# Editing an antibody Fv against methionine sulfoxide reductase A

The target is methionine sulfoxide reductase A from Photobacterium.

Target sequence: MSLKIKCEHMELTDLIKAVVSDYIEKMMVIDPEFKHLHVDIIKEDTGYAVDLNMDTEVFHKVSAKAHNVNLEECIKEAFFHFEKVVEKKAAHQ

Starting Fv, numbered sequentially along each chain: VH: QVQLVQSGAEVKKPGSSVKVSCKASGGTLNRYLVGWVRQAPGQGLEWVGSVITTKGKANYARKFQGRVTITADKSSNIAYMELTSLRFEDTAVYYCARISEGFLIFGRPESDDDTIVWGQGTTVTVSS VL: QSALTQPPSASGSPGQSVTISCTGTYNDVGKFTFVSWYQQHAGKVPKLMIFEASKRPSGVPDRFSGSKSGNTASLTVSGLQAEDEADYYCSSFAFRRVSMVFGGGTKLTVL

Predicted structure:
């Protein structure tokens, strides 16, 4: 498992690392095939954008994004959408 | 509408084992966590353990480690809890619960069916 | 280990409001843990009343509300009715152990 977090127009804080790591730990309990997760967080004029990208042997490229005025909710929404994408791909197997 | 139907009441002697079943109808156990919660007479709710149906991975509360086995049979849509070396304090109602991944990770469902669904409970009485 | 602390009982008269507290550690109720509330009538299965600290499932009356501040979650039952007499449990998920954690329960009596 490798994790890369990139922040634009803002600093990567310990709080961000903790929140992201918490969701990854939760998702790894359910699906341990997470590899090479890339998290891009961008500060916008009135909120945040979070993009998640993962490439796996089983699902190839999995990506999700979210926008929210609240950073923690934005991260939560991005991971929520990401899990839905994984769930949909798993159902088609 | 998903329903969880559990096996019937059991009367067991100390030192024996019980296996409780939990069958889903109107929905699936696949890609859900199935948890087991017990409630002794006059007492609160107590977590026993769970199985993640996708991977077959089970996790048990420390109190039950070594005495409980929780499994799921995806083809039959049935989950099981087996408790061995029964003691008098194991007398309780045992509930199964189906828990969606969204509720588990994010505290919220995608739909009404993605919250927690409880079985009707199975009374296990341990007496000599 | 009861990491979630609830008062053992609460009471109110019909039409009043009652608030039940649920206090935990940082990892149980704090920033990274979601809280749910269950109602259980005697002899019945638990029913989900509140999820994500403050959200109601379909079919739960709006007189049931939830909130969270710091390490304390609260369930408020307004406009008390006789059928609200039940046991109430808060719960959170201790994710690293893949375990639900329940409070000790609060017996709500409608006077």
């Amino acid at each position: 498992m490798s994790l890369k977090i990139k922040c634009e127009h803002m600093e990567l804080t310990d709080l961000i690392k903790a929140v992201v790591s918490d969701y990854i730990e939760k998702m790894m309990v359910i699906d341990p095939e997470f590899k090479h997760l890339h998290v891009d967080i961008i500060k916008e004029d009135t909120g945040y954008a979070v993009d998640l990208n993962m490439d796996t042997e089983v699902f190839h490229k999995v990506s999700a994004k979210a926008h929210n005025v609240n950073l923690e909710e934005c991260i939560k929404e991005a991971f929520f959408h990401f899990e839905k994408v994984v769930e949909k791909k798993a159902a088609h197997q | 509408q998903v329903q969880l139907v559990q096996s019937g009441a059991e009367v067991k002697k100390p030192g024996s084992s019980v296996k409780v079943s939990c069958k889903a109808s109107g929905g699936t156990l696949n890609r859900y966590l199935v948890g087991w919660v017990r409630q002794a007479p006059g007492q609160g709710l107590e977590w026993v353990g769970s199985v993640i149906t996708t991977k077959g991975k089970a996790n048990y509360a420390r109190k039950f480690q070594g005495r409980v086995t929780i499994t799921a049979d995806k083809s039959s849509n049935i989950a099981y809890m087996e408790l061995t070396s029964l003691r008098f304090e194991d007398t309780a109602v045992y509930y199964c619960a189906r828990i969606s991944e969204g509720f588990l990770i994010f505290g919220r469902p995608e739909s009404d069916d993605d919250t927690i669904v409880w079985g009707q409970g199975t009374t296990v009485t341990v007496s000599s | 280990q009861s990491a979630l602390t609830q008062p053992p009982s609460a009471s109110g008269s019909p039409g009043q409001s009652v608030t039940i507290s649920c206090t935990g550690t940082y990892n149980d109720v704090g920033k990274f843990t979601f809280v749910s509330w269950y109602q259980q009538h005697a002899g019945k299965v638990p029913k989900l009343m509140i999820f994500e600290a403050s959200k109601r499932p379909s079919g739960v009356p709006d007189r049931f509300s939830g909130s969270k501040s710091g390490n304390t979650a609260s369930l408020t039952v307004s406009g008390l009715q006789a059928e609200d007499e039940a046991d109430y449990y808060c719960s959170s998920f201790a994710f690293r152990r893949v375990s639900m954690v329940f409070g000790g329960g609060t017996k709500l009596t409608v006077l």

All structures and outcomes here are computed predictions, and none has been measured.

## Step 1. Light F32->M

Q: What happens when light F32->M replaces a ring in CDR-L1 with a flexible side chain?

A: The edit is predicted to be neutral, and the starting design remains the current lead. The phenylalanine only grazes target K26, and methionine finds no lasting contact, which suggests that little rests on this position. Elsewhere, light R96 loses its salt bridge to target E25 at no apparent cost.

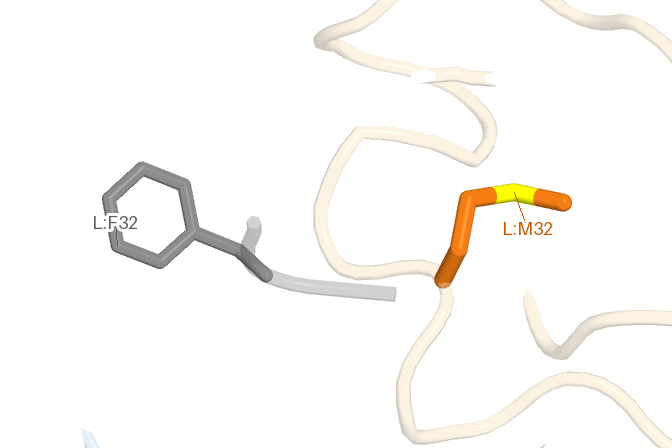
Light F32->M, with the old binder laid onto the new pose, the old side chain gray and the new one orange; target residues, blue in close-ups, are too distant to be drawn here. Throughout, dashed lines are the polar contacts of just the one model drawn; the description keeps to bonds found in a majority of the models.

## Step 2. Heavy I105->A

Q: How does the design respond when heavy I105->A trims a CDR-H3 side chain to a methyl group?

A: It ranks far worse, and the edit is dropped. Isoleucine lies against K26, M27 and I30 on a target helix, whereas the alanine variant cannot be placed reliably. Alanine is probably too small to cover this largely nonpolar patch.

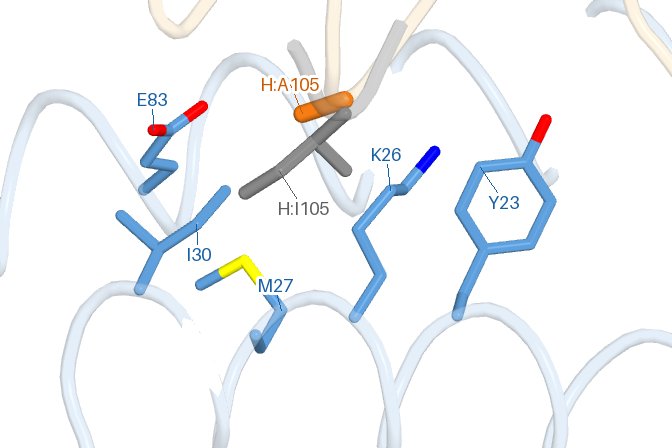
Heavy I105->A, with target Y23, K26, M27, I30 and E83.

## Step 3. Heavy F106->L

Q: Next along CDR-H3, heavy F106->L exchanges an aromatic side chain for an aliphatic one. What follows?

A: A large predicted loss, so phenylalanine stays. It nestles among target Y23, K76, F79, F80 and E83, and its backbone hydrogen-bonds to target K76. Leucine yields no trustworthy arrangement of the complex. A plausible reading is that a site lined with aromatic residues prefers a broad, flat ring.

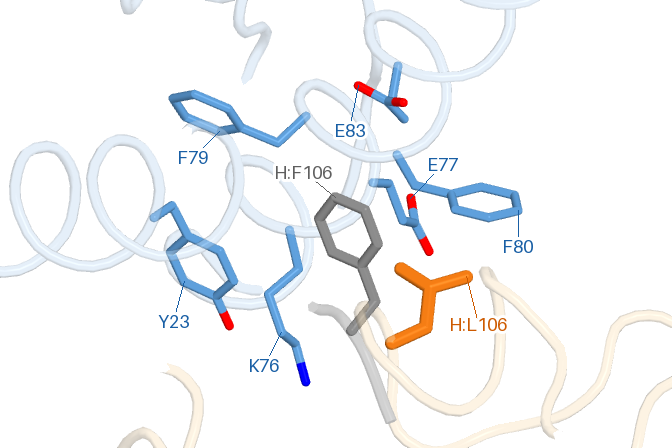
Heavy F106->L, with target Y23, K76, E77, F79, F80 and E83.

## Step 4. Heavy I105->L

Q: Heavy I105->L keeps the size of the side chain and moves its branch point. How does it rank?

A: Worse, and the current lead is unchanged. Isoleucine's fit against target K26, M27 and I30 gives way to an uncertain pose. Since the two residues are similarly hydrophobic, shape seems to matter here.

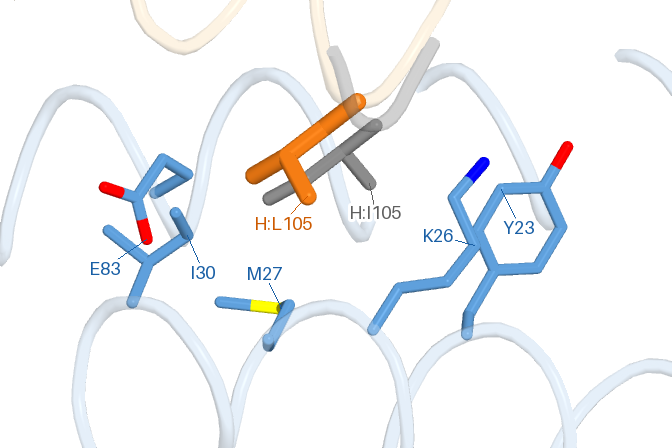
Heavy I105->L, with target Y23, K26, M27, I30 and E83.

## Step 5. Heavy F106->V

Q: What does heavy F106->V, with its compact, branched side chain, do?

A: It is predicted to be strongly deleterious and is set aside. The variant has no dependable placement from which to read new contacts. Valine probably cannot span the space between target Y23 on one helix and target F79 and F80 on another, as the ring does.

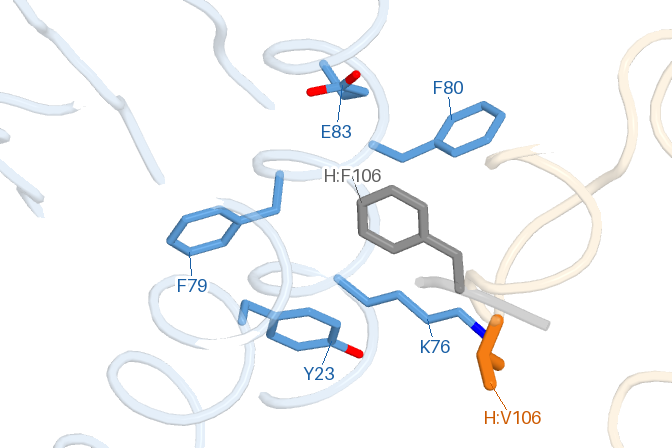
Heavy F106->V, with the variant laid onto the earlier design's pose beside target Y23, K76, F79, F80 and E83.

## Step 6. Heavy E110->Y

Q: Heavy E110->Y turns a CDR-H3 acid into an uncharged aromatic residue. What is the result?

A: A large predicted gain, making this the current lead. Glutamate forms a salt bridge with target K84. Tyrosine instead rests against target F80, E83, K84 and E87, with a backbone hydrogen bond to that same lysine. Elsewhere, heavy R31 pairs with target E87 and light F95 reaches target I30, although heavy E101 now sits near the like charge of target E87.

Target K84 is flanked by acids, so removing a negative charge may be worth more than the lost salt bridge. This edit alone cannot separate that effect from the added packing.

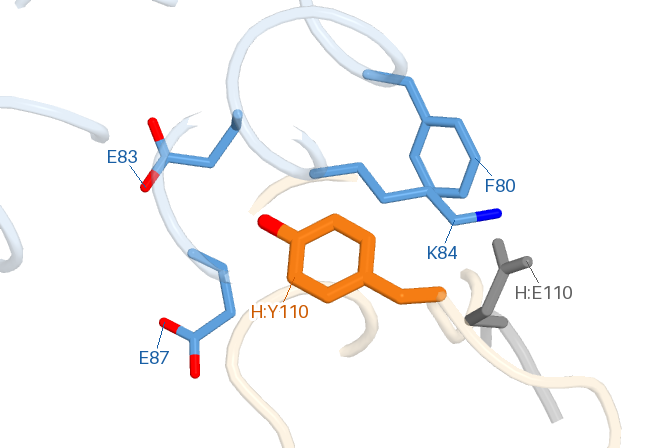
Heavy E110->Y, with target F80, E83, K84 and E87.

## Step 7. Heavy G102->R

Q: What comes of adding a long, positive side chain to CDR-H3 with heavy G102->R?

A: The design ranks worse, and glycine is retained. Glycine has no persistent contact, while arginine touches target F80 and K84 and forms a salt bridge with target E87. Heavy R108 also gains a bridge to target E73. However, heavy R31 loses its own bridge to target E87, and heavy Y110 leaves target E83. Arginine may displace useful interactions, or the loop may need glycine's flexibility.

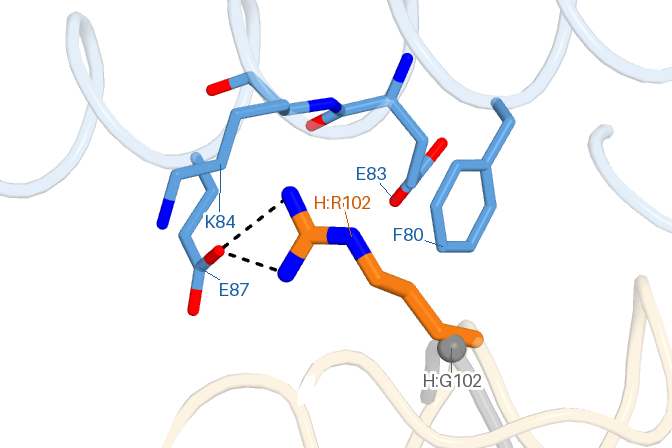
Heavy G102->R, with target F80, E83, K84 and E87.

## Step 8. Heavy I105->F

Q: How does a bulkier hydrophobic residue fare in heavy I105->F?

A: It ranks about the same and is not adopted. Phenylalanine keeps contact with target K26 and I30, trades target M27 for V29, and adds a backbone hydrogen bond to target K26. Meanwhile, light F95 leaves target V29 and I30 and touches target E25. The ring appears to offer an alternative fit that leucine does not find.

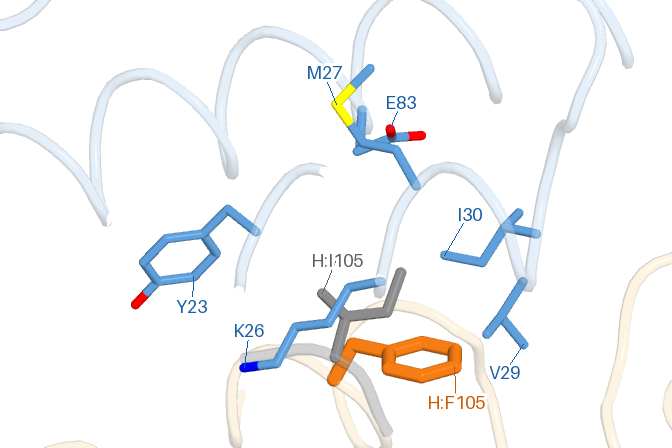
Heavy I105->F, with target Y23, K26, M27, V29, I30 and E83.

## Step 9. Heavy R108->M

Q: Heavy R108->M keeps a long side chain in CDR-H3 and removes its charge. What is the effect?

A: A predicted loss, so arginine stays. It lies on target F80 and forms a salt bridge with target E77, though it is also near the positive target K76. Methionine keeps only the packing. The bridge from heavy R31 to target E87 and the backbone hydrogen bond from heavy F106 to target K76 disappear too. Arginine's attraction to the acid seems to outweigh any repulsion from the lysine.

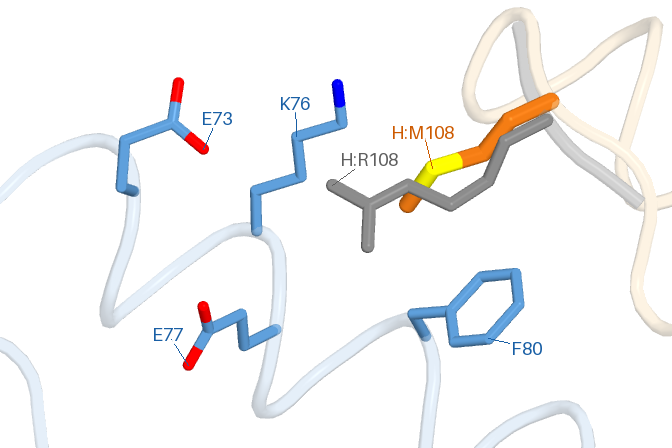
Heavy R108->M, with target E73, K76, E77 and F80.

## Step 10. Light F95->V

Q: Where does the design rank after light F95->V shrinks a CDR-L3 side chain?

A: It ranks better and becomes the current lead. Phenylalanine touches target K26, V29 and I30, while valine touches only the lysine. Heavy I52 in CDR-H2 now settles against target V29. The smaller residue may let neighbouring loops sit more comfortably on this helix, even as its own contacts dwindle.

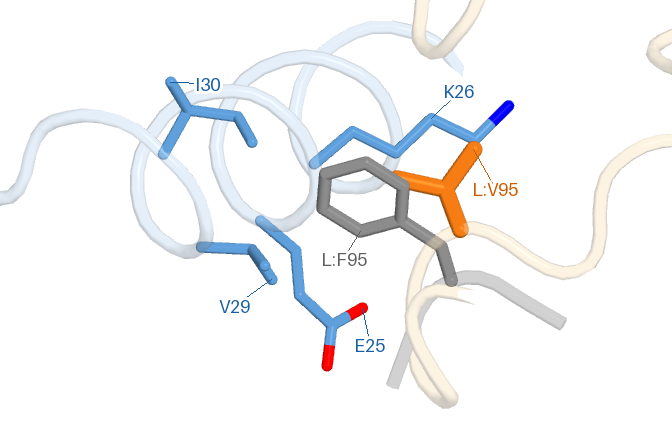
Light F95->V, with target E25, K26, V29 and I30.

## Step 11. Heavy G102->R

Q: With light V95 in place, how does heavy G102->R turn out?

A: It is again predicted to be deleterious and is discarded. Where glycine makes no stable contact, arginine meets target F80 and bridges to target E83 and E87. Yet heavy R108 switches from target E77 to E73, heavy L104 loses target I30, and heavy Y110 loses target E83. In both backgrounds, attractive new contacts seem to come at the expense of the surrounding loop.

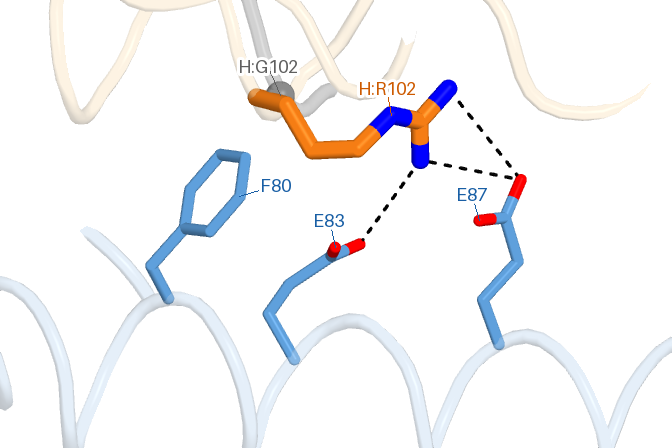
Heavy G102->R, with target F80, E83 and E87.

## Step 12. Heavy R108->M

Q: And what does heavy R108->M do in this background?

A: It ranks far worse, leaving the current lead as it is. Methionine again preserves the contact with target F80 and gives up the salt bridge to target E77. This time heavy Y110 also loses its backbone hydrogen bond to target K84. The missing bridge is common to both attempts, making it the likeliest cause.

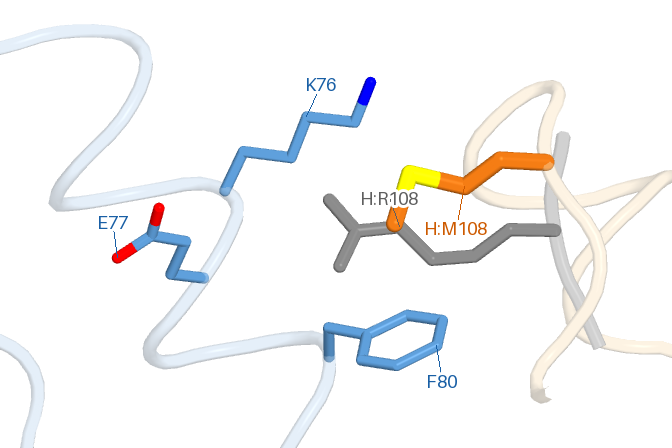
Heavy R108->M, with target K76, E77 and F80.

## Step 13. Heavy Y110->E

Q: What happens when heavy Y110->E restores the original glutamate?

A: The predicted loss is large, and tyrosine is kept. Glutamate recovers the salt bridge to target K84 but sits close to the negative target E87. Tyrosine's wider packing and backbone hydrogen bond vanish, and heavy R31 loses touch with target A90. This supports the idea that an acid is unwelcome here, even with a lysine to pair with.

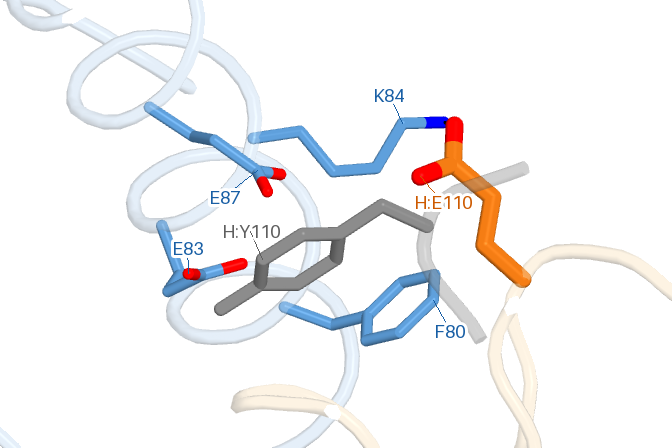
Heavy Y110->E, with target F80, E83, K84 and E87.

## Step 14. Heavy E101->Y

Q: Heavy E101->Y replaces a glutamate near the start of CDR-H3. How does it compare?

A: The edit is predicted to be beneficial and joins the current lead. Glutamate touches target I30 and presses against target E83, a like charge. Tyrosine keeps the contact with target I30 and lies against target E87. Relief of charge repulsion is a likely explanation, and the ring may also suit the nonpolar isoleucine.

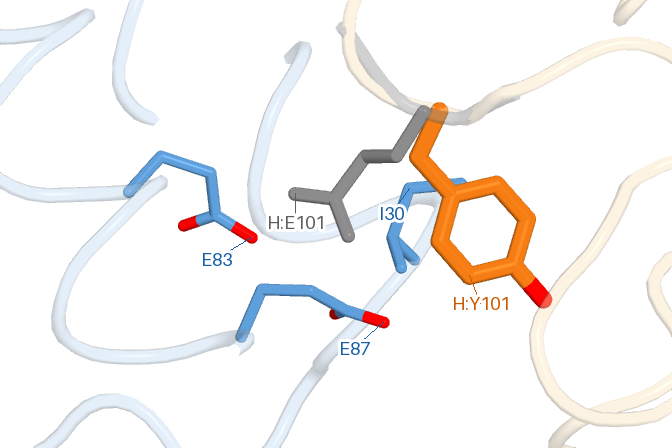
Heavy E101->Y, with target I30, E83 and E87.

## Step 15. Heavy F106->G

Q: What is the outcome of heavy F106->G, which removes the side chain and frees the backbone?

A: The variant ranks far worse and is not carried forward. Without the ring against target Y23, K76, F79, F80 and E83, no convincing pose emerges. Glycine thus behaves like leucine and valine, pointing to this phenylalanine as an anchor.

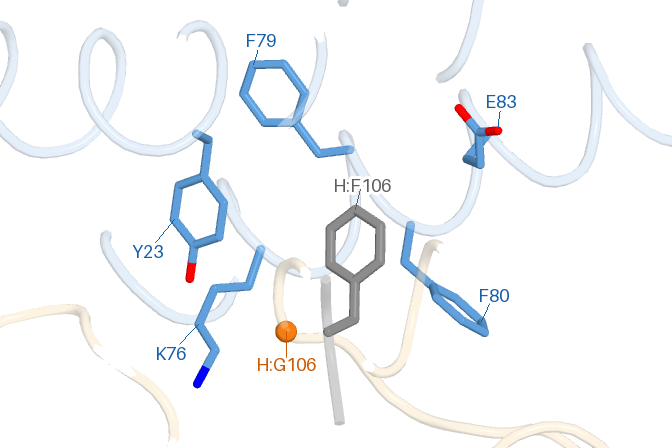
Heavy F106->G, with target Y23, K76, F79, F80 and E83.

## Step 16. Light V95->L

Q: Light V95->L lengthens the side chain by a carbon. What does that bring?

A: A predicted loss, so valine remains. Both residues touch target K26, and their own contacts do not explain the difference. The neighbouring light R96 loses a salt bridge to target D22, which may mean that leucine nudges CDR-L3 out of place.

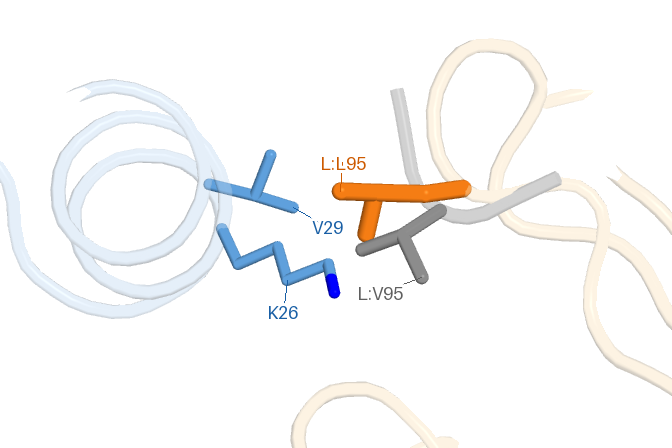
Light V95->L, with target K26 and V29.

## Step 17. Light R96->Y

Q: How does the design fare when light R96->Y swaps a positive charge in CDR-L3 for a polar ring?

A: Its ranking is essentially unchanged, and arginine stays. The salt bridges to target D22 and E25 give way to hydrogen bonds with the same residues, including the aspartate's backbone, and to packing against target E25 and K26. The new interactions appear to compensate for the old.

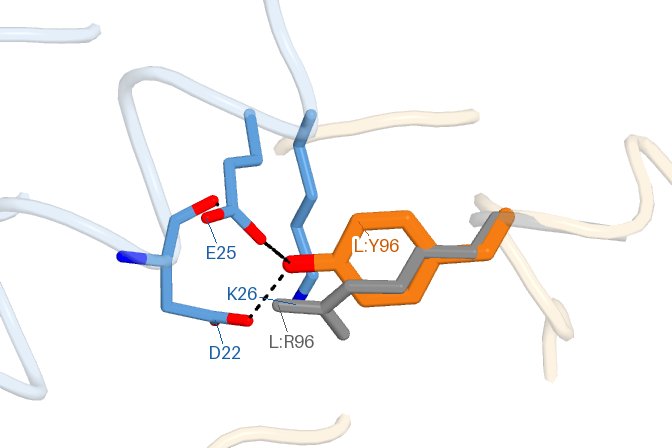
Light R96->Y, with target D22, E25 and K26.

## Step 18. Heavy Y110->N

Q: What follows when heavy Y110->N puts a small, uncharged amide in place of the ring?

A: The edit is predicted to be neutral, and the current lead keeps tyrosine. Asparagine touches only target K84, giving up the backbone hydrogen bond and the packing against target F80, E83 and E87. Since it does about as well without them, the gain in step 6 probably comes mostly from removing the negative charge.

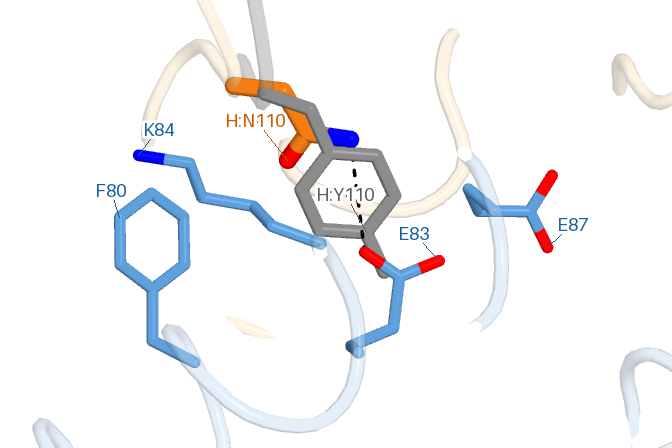
Heavy Y110->N, with target F80, E83, K84 and E87.

## The final design and what the target wants

The best design overall carries heavy E110->Y, light F95->V and heavy E101->Y. It ranks far better than the start, and its interface is predicted with confidence.

Final sequence: VH: QVQLVQSGAEVKKPGSSVKVSCKASGGTLNRYLVGWVRQAPGQGLEWVGSVITTKGKANYARKFQGRVTITADKSSNIAYMELTSLRFEDTAVYYCARISYGFLIFGRPYSDDDTIVWGQGTTVTVSS VL: QSALTQPPSASGSPGQSVTISCTGTYNDVGKFTFVSWYQQHAGKVPKLMIFEASKRPSGVPDRFSGSKSGNTASLTVSGLQAEDEADYYCSSFAVRRVSMVFGGGTKLTVL

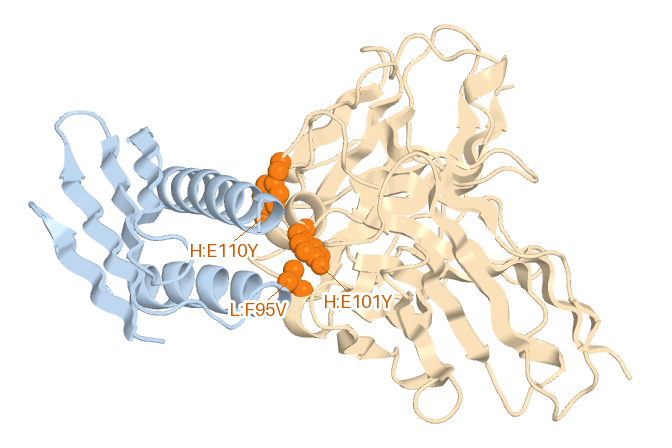
The whole final complex, with the target pale blue, the binder pale orange and the side chains that differ from the start as orange spheres.

The predictions favor a hydrophobic anchor in CDR-H3. Heavy F106 sits among target Y23, F79 and F80, and every smaller, nonaromatic replacement tried brings a large predicted loss. Heavy position 105, facing target K26 and I30, accepts isoleucine or phenylalanine, while leucine ranks worse and alanine far worse.

Around that anchor, the predictions favor keeping heavy R108 opposite target E77 and avoiding acids near target E83 and E87. Tyrosine is preferred to glutamate at heavy position 101, and either tyrosine or asparagine serves at heavy position 110. Heavy position 102 does better as glycine than as arginine, despite the salt bridges arginine offers.

On the light chain, the predictions favor compact valine at position 95 over leucine or phenylalanine. Beside it, light position 96 suits a side chain that can pair with target D22 and E25, through either arginine's charge or tyrosine's hydrogen bonds.